User: What is the target, and how does the starting design sit on it?

Reply: The target is peptidoglycan-associated lipoprotein from Acidobacteriota, and the design is a 63-residue minibinder. All structures and binding effects here are inferred by computation, not observed.

Target: MRVSKSLTPLSLSALLAVGLGVACSKPKPAPAPAPAPAPAPVAAPAPAPAPAGPTAEELAQQRRDAEMKQYAADKAAALKNIHFDFDKSDIMESDRPTLQGIADFMKKYSDVKIQVAGNCDERGTNEYNLALGNRRAAAALDYLKGLGVDESRVSTISYGKEKPLCSDSNEACWSQNRRDEFTATTEHVAQ

Starting design: MTDQEEYDRLIDLFISLAEQYGRIAKFVKENGENEENRKRLAQLEKILARYIPKIEEAARKLQ

Here is the predicted structure of the unmutated complex.
Amino acid sequence: MRVSKSLTPLSLSALLAVGLGVACSKPKPAPAPAPAPAPAPVAAPAPAPAPAGPTAEELAQQRRDAEMKQYAADKAAALKNIHFDFDKSDIMESDRPTLQGIADFMKKYSDVKIQVAGNCDERGTNEYNLALGNRRAAAALDYLKGLGVDESRVSTISYGKEKPLCSDSNEACWSQNRRDEFTATTEHVAQ
Amino acid sequence: MTDQEEYDRLIDLFISLAEQYGRIAKFVKENGENEENRKRLAQLEKILARYIPKIEEAARKLQ
């Protein structure tokens, strides 16, 4: 196949046009050319090949998404309720591992702040239970401080008996209501 | 309950509620107010004010 012979006819014409333009020959005036057509659109570049893999930003977003998923799992595992005996605000020995887990969680995620909400069962006045719930939340705060948690990262509130988990008048329900709840008030943000 | 026991009970309750008020007030000063904290502060103010004359009466019984 003789495909290579026709690839450069313009190179030869360019050389001749330069030499002959100086000769100044004046042929009979041609009719005024039609207005030059608009330049042909430049041929669109070939489509870029599909990306071979994720961009640097896509990888960074995947890391942030994985970190936020891990945070949600760690939060759900750590922020468990603790419980109290009737009319007591002493931290039960059985809840010390829970408070250690909360402290470890807050150490892992240094931007997190939490609230401790103290709660009571239905027995007694609203005022008595507001005071008791305050003592229960304060006891958890003091324990977390002893584990090295900065108290500026922990707020406390008492709900007294205003936010029961159940309303039955029996020990099965009352023991659930005698609790501290832990919630994140400032969430972790992956960078 | 004895007069001393009644006085001690009222004092303990008052101190616990006053401590709660102080902690919430500090949080609001540092982080701004929300509706829940505003309601709790107002409730505690009313309760504390109601308990002052009760404590004063209990103290008079001890003198």
């Amino acid at each position: 196949m003789r495909v290579s012979k026709s690839l450069t006819p313009l190179s030869l014409s360019a050389l001749l046009a330069v030499g002959l333009g100086v000769a100044c020959s004046k042929p009979k005036p041609a009719p005024a050319p039609a207005p030059a057509p608009a330049p042909a659109p430049v041929a669109a570049p070939a489509p870029a090949p599909a990306p071979a893999g994720p961009t640097a930003e896509e990888l960074a977003q995947q890391r942030r998404d994985a970190e936020m998923k891990q945070y949600a799992a760690d939060k759900a595992a750590a922020l468990k309720n603790i419980h109290f005996d009737f009319d007591k605000s002493d931290i039960m020995e059985s809840d010390r591992p829970t408070l250690q887990g909360i402290a470890d969680f807050m150490k892992k995620y240094s931007d997190v702040k939490i609230q401790v909400a103290g709660n009571c069962d239905e027995r007694g006045t609203n005022e008595y239970n507001l005071a008791l719930g305050n003592r229960r939340a304060a006891a958890a705060l003091d324990y977390l401080k002893g584990l090295g948690v900065d108290e500026s990262r922990v707020s406390t509130i008492s709900y007294g008996k205003e936010k029961p988990l159940c309303s039955d008048s029996n020990e099965a329900c009352w023991s659930q209501n005698r609790r501290d709840e832990f919630t994140a008030t400032t969430e972790h943000v992956a960078q | 309950m004895t007069d001393q026991e009644e006085y001690d009970r009222l004092i303990d309750l008052f101190i616990s509620l006053a401590e709660q008020y102080g902690r919430i007030a500090k949080f609001v000063k540092e982080n701004g107010e929300n509706e829940e904290n505003r309601k709790r502060l107002a409730q505690l103010e009313k309760i504390l004010a109601r308990y002052i004359p009760k404590i004063e009466e209990a103290a008079r019984k001890l003198q």

Two binder helices lie against a target helix and the neighbouring strand and loop. On the first, Leu13, Leu17 and Phe27 rest on target Tyr128, Leu130/Ala131 and Ser155 respectively. Ser16 hydrogen-bonds to target Ala131 and Asn134, and Gln20 to the Ser158 backbone. On the second, Arg40 and Gln43 engage target Glu162, while Arg50 and Tyr51 meet Glu127.

User: Taking the best design so far as the template each time, what happens with binder Arg9 to Tyr and Gln20 to Ala?

Reply: The pair is predicted to be beneficial and becomes the template. Arg9 has no stable partner, whereas Tyr9 lies against target Tyr128, which Leu13 releases. Ala20 gives up Gln20's contacts with target Ser158 but still touches Asn134. Aromatic packing or a less crowded centre could explain the gain.

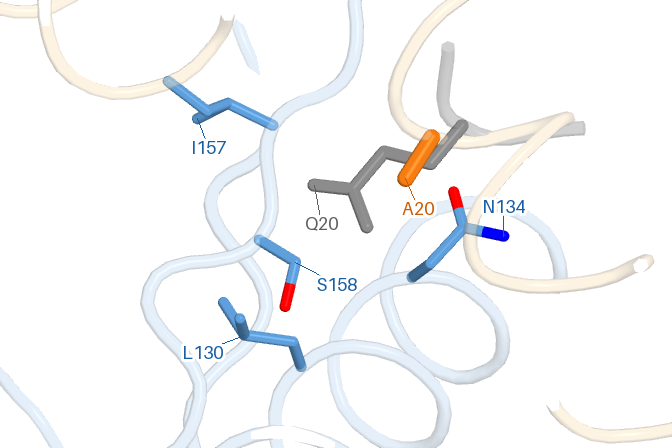
Gln20 to Ala near target Asn134 and Ser158, with the old side chain gray, the new one orange and target residues blue. Only one of the repeated predictions is pictured each time, with dashes for its possible hydrogen bonds; the description keeps to bonds found in a majority of the models.

User: What about Gln43 to Arg?

Reply: The modelled interaction gets much weaker. Gln43 hydrogen-bonds to target Glu162, and although arginine's charge should suit that acid, the variant finds no reliable placement. Its bulky tip may fit poorly.

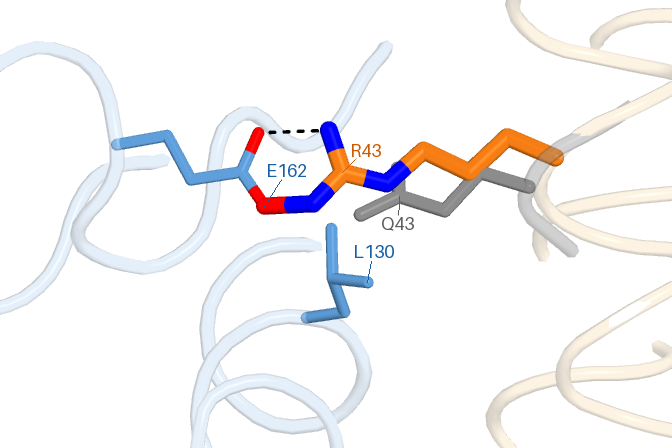
Gln43 to Arg, with target Leu130 and Glu162.

User: Leu17 to Tyr with Arg50 to Tyr?

Reply: This comes out far behind in the prediction, with no dependable binding position. The changes put a large polar ring against nonpolar target Leu130 and Ala131 and remove the charge that pairs with Glu127. Either could be responsible.

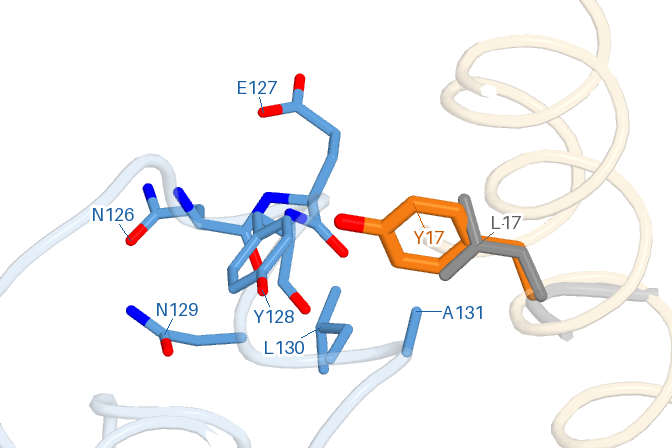
Leu17 to Tyr, overlaid on the template's pose near target Leu130 and Ala131.

User: And Leu17 to Phe with Arg23 to Gln?

Reply: The predicted effect is neutral, so the template stays. Phe17 keeps leucine's contacts and adds target Glu127. Gln23 hydrogen-bonds to target Thr156, which Arg23 only grazes. Elsewhere, binder Lys26 gains a salt bridge to target Glu151, while Ser16 loses one bond to Asn134 and Glu36 leaves Tyr159. Gains and losses may cancel.

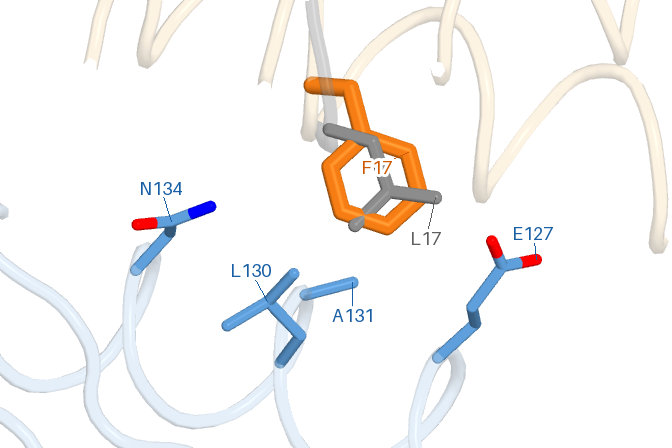
Leu17 to Phe, with target Glu127, Leu130 and Ala131.

User: How does Ile47 to Gln fare?

Reply: It is predicted to be strongly deleterious. Ile47, on the second helix, leans on target Glu127, and with glutamine the binder's placement becomes uncertain. That suggests a need for nonpolar packing here, even beside an acid.

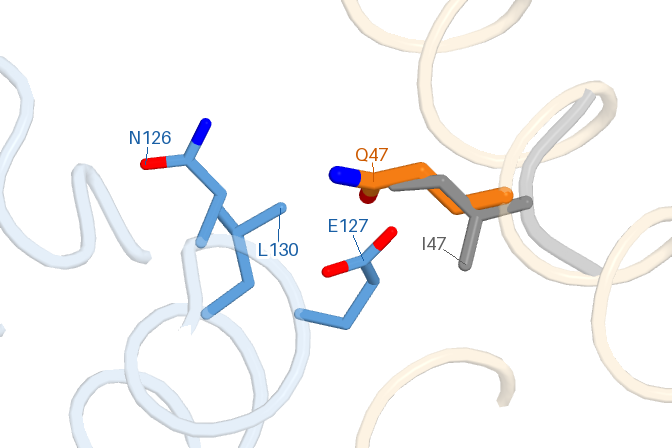
Ile47 to Gln, overlaid on the template's pose near target Glu127 and Leu130.

User: Glu36 to Lys?

Reply: The prediction puts it far behind. Glu36 rests against target Tyr159, and the variant has no convincing docked arrangement. Reversing the charge may create repulsion with target Lys163 in the same loop.

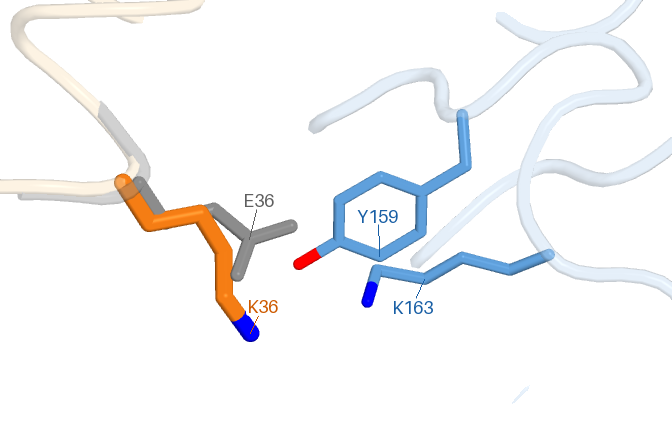
Glu36 to Lys, overlaid on the template's pose near target Tyr159 and Lys163.

User: What do Gln43 to Leu and Ile47 to Thr do together?

Reply: They weaken the modelled interaction sharply, leaving the pose unresolved. Leucine cannot hydrogen-bond to target Glu162, and threonine offers Glu127 less packing surface than isoleucine. Their shares of the loss cannot be separated.

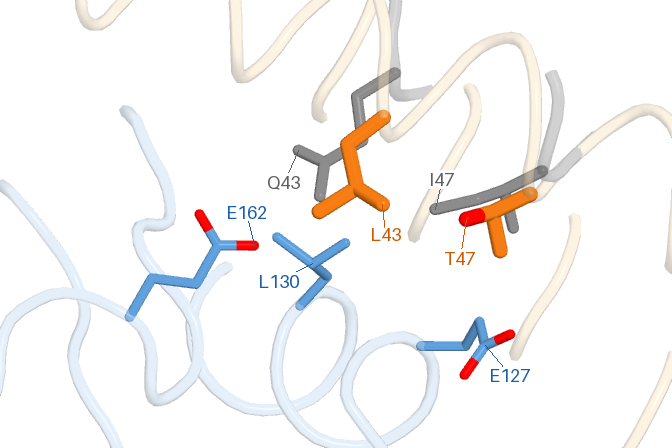
Gln43 to Leu and Ile47 to Thr, with target Glu127, Leu130 and Glu162.

User: Ala20 to Met with Arg50 to Lys?

Reply: That variant comes out behind in the prediction. Met20 reaches beyond target Asn134 to Ile157 and Ser158, and Lys50 preserves the salt bridge with Glu127. The contacts alone do not explain the decline, though methionine may crowd the interface.

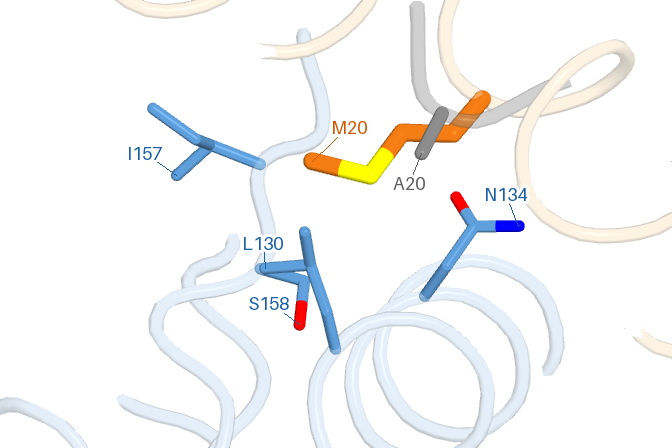
Ala20 to Met, with target Asn134, Ile157 and Ser158.

User: What about Arg23 to Ser?

Reply: The modelled interaction gets stronger, and Ser23 joins the template. Arginine only brushes target Asn134, Ala138, Leu141 and Thr156, while serine hydrogen-bonds to Thr156. Binder Phe27 also reaches target Thr185, although Arg40 loses its bond to the Ser158 backbone. A short polar side chain seems to sit better against this strand.

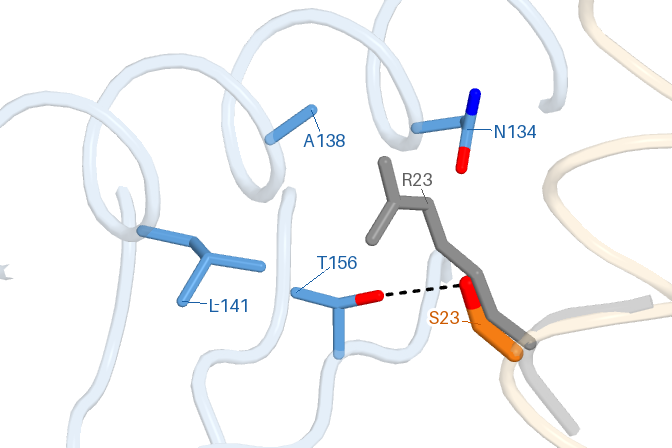
Arg23 to Ser, with target Asn134, Ala138, Leu141 and Thr156.

User: How does Gln43 to Arg do on this template?

Reply: It is predicted to be heavily deleterious. This time Arg43 does form a salt bridge with target Glu162, replacing glutamine's hydrogen bond. The contacts leave the loss unexplained, but charge pairing evidently does not guarantee a better fit.

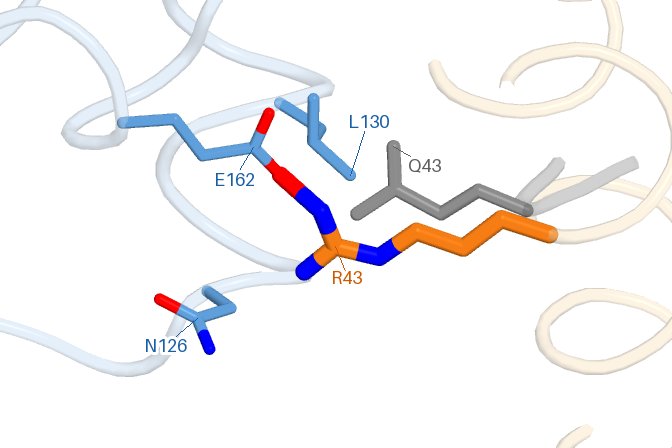
Gln43 to Arg, with target Asn126, Leu130 and Glu162.

User: And Ser16 to Tyr?

Reply: Predicted binding becomes much weaker. Ser16 hydrogen-bonds to target Asn134 and the Ala131 backbone. Tyr16 lies against Ala131 and Arg135 but makes none of those bonds, probably because the ring is too large for such a close approach.

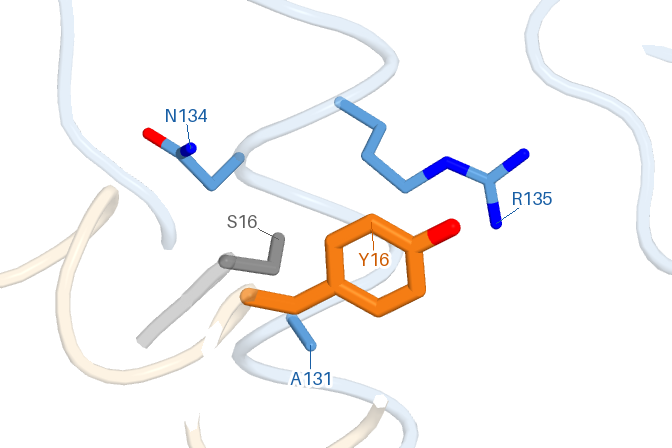
Ser16 to Tyr, with target Ala131, Asn134 and Arg135.

User: Tyr9 to Ser with Leu17 to Val?

Reply: The pair falls far behind in the prediction, and no trustworthy pose emerges. Both side chains shrink, plausibly removing cover from target Tyr128 and from Leu130 and Ala131. Neither can be blamed alone.

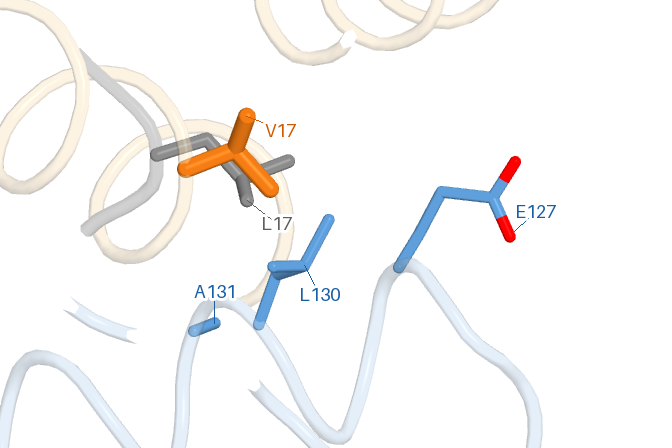
Leu17 to Val, overlaid on the template's pose near target Leu130 and Ala131.

User: What happens with Leu17 to Phe and Asn31 to Gln?

Reply: The modelled interaction weakens greatly, and the binder has no clear seat. Leu17 covers target Leu130 and Ala131, while Asn31 has no lasting target contact. Phe17 was tolerated alongside Gln23, so its fit may depend on its neighbours, or Gln31 may do indirect harm.

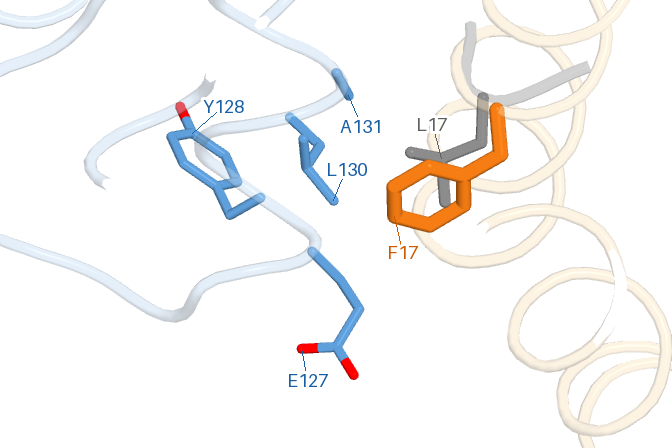
Leu17 to Phe, overlaid on the template's pose near target Leu130 and Ala131.

User: Leu17 to Tyr with Phe27 to Leu?

Reply: This is predicted to be strongly deleterious. The binder docks differently, with Tyr17 leaving target Leu130 and Ala131 to hydrogen-bond with Gln61 and Asp65 and touch Met68. Leu27 merely skims target Lys113, whereas Phe27 covers Ser155 and Thr185. The original site seems to suit this pair poorly.

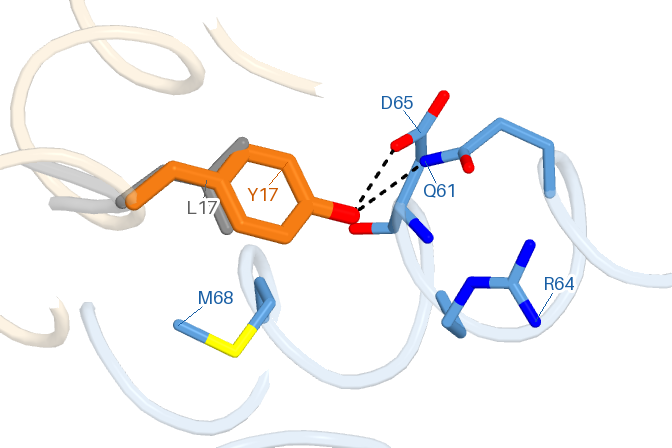
Leu17 to Tyr, with the template binder laid onto the variant's pose near target Gln61, Asp65 and Met68.

User: And Ser23 to Asn with Gln43 to Lys?

Reply: The variant comes out ahead in the prediction, and both changes enter the template. Asn23 keeps the bond to target Thr156 and adds one to Asn134, linking strand and helix. Lys43 turns the hydrogen bond with target Glu162 into a salt bridge, perhaps fitting because its tip is smaller than arginine's. Either change may supply the gain, which comes despite binder Arg40 approaching the similarly charged target Lys163.

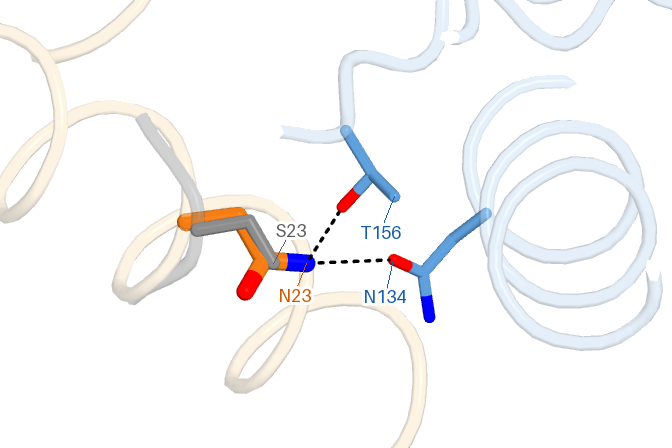
Ser23 to Asn, with target Asn134 and Thr156.

User: What does Ser16 to Tyr do in this setting?

Reply: The modelled interaction again gets much weaker. Tyr16 touches target Ala131 and Arg135 and retains a backbone bond to Asn134, but serine's other hydrogen bonds disappear. The extra surface apparently cannot replace them.

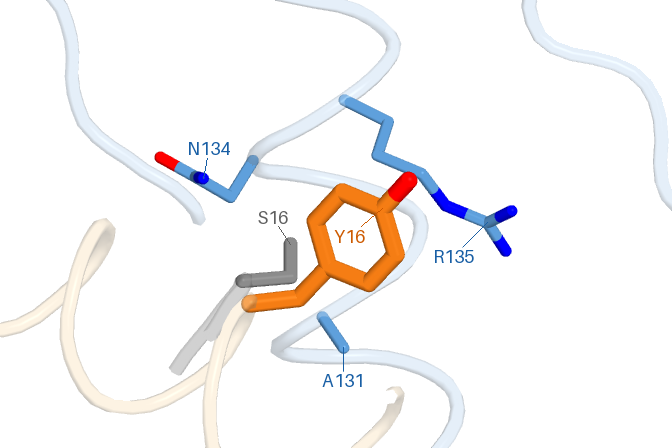
Ser16 to Tyr, with target Ala131, Asn134 and Arg135.

User: And Ser16 to Tyr combined with Lys43 to Arg?

Reply: Together they are predicted to be severely deleterious, with no credible pose. They replace the residues that bond to target Ala131, Asn134 and Glu162. Tyr16 and Arg43 have each fared badly alone, so both probably contribute.

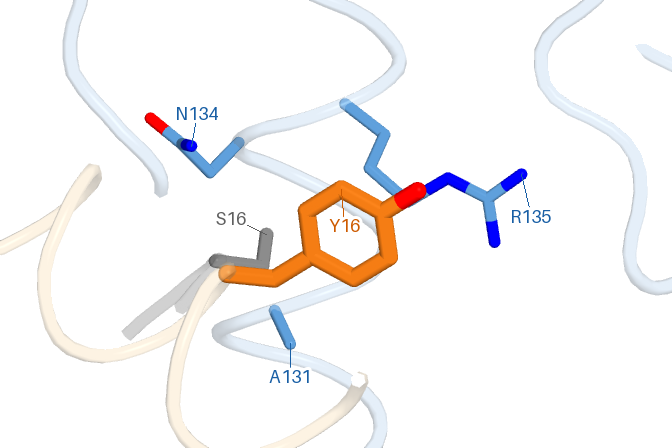
Ser16 to Tyr, shown beside target Ala131, Asn134 and Arg135.

User: What about Ala20 to Met alone?

Reply: It lands far behind in the prediction. Met20 adds target Leu130 and Ser158 to alanine's contact with Asn134, but the binder shifts. Ser16 loses hydrogen bonds to target Ala131 and Asn134, and binder Glu19 loses its bond to Asn134. The longer side chain seems to wedge these partners apart.

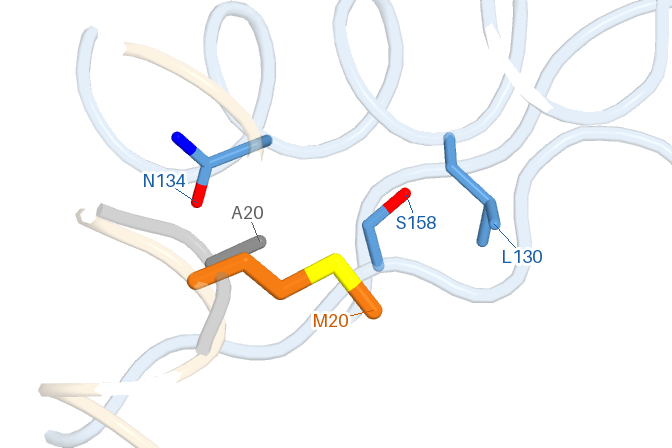
Ala20 to Met, with target Leu130, Asn134 and Ser158.

User: Which design is best overall?

Reply: The one carrying Arg9 to Tyr, Gln20 to Ala, Arg23 to Asn and Gln43 to Lys. It comes out far ahead of the start in the prediction, with a confidently modelled interface.

Final design: MTDQEEYDYLIDLFISLAEAYGNIAKFVKENGENEENRKRLAKLEKILARYIPKIEEAARKLQ

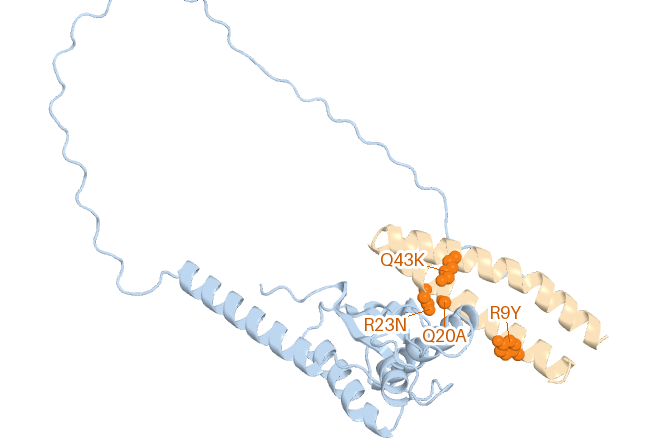
The final complex, with the target pale blue, the binder pale orange and side chains that differ from the start as orange spheres.

User: So what does this target want from a binder?

Reply: The predictions favor a close fit around target Asn134, with small Ser16 and Ala20 and hydrogen bonds from Ser16, Glu19 and Asn23, which also reaches Thr156. Around that centre they favor packing side chains: Tyr9 on target Tyr128, Leu17 on Leu130 and Ala131, Ile24 on Ile157, Phe27 on Ser155 and Thr185, and Ile47 and Tyr51 on Glu127. Complementary charges complete the interface, with binder Glu36 facing target Lys163, Arg40 and Lys43 facing Glu162, and Arg50 facing Glu127.

They disfavor bulk at binder positions 16 and 20, lysine at 36, arginine at 43 and glutamine at 47. Replacing Leu17 never brings a predicted gain, though it is only tested alongside other changes. Extra contacts appear to be of little use when they disturb the central hydrogen bonds.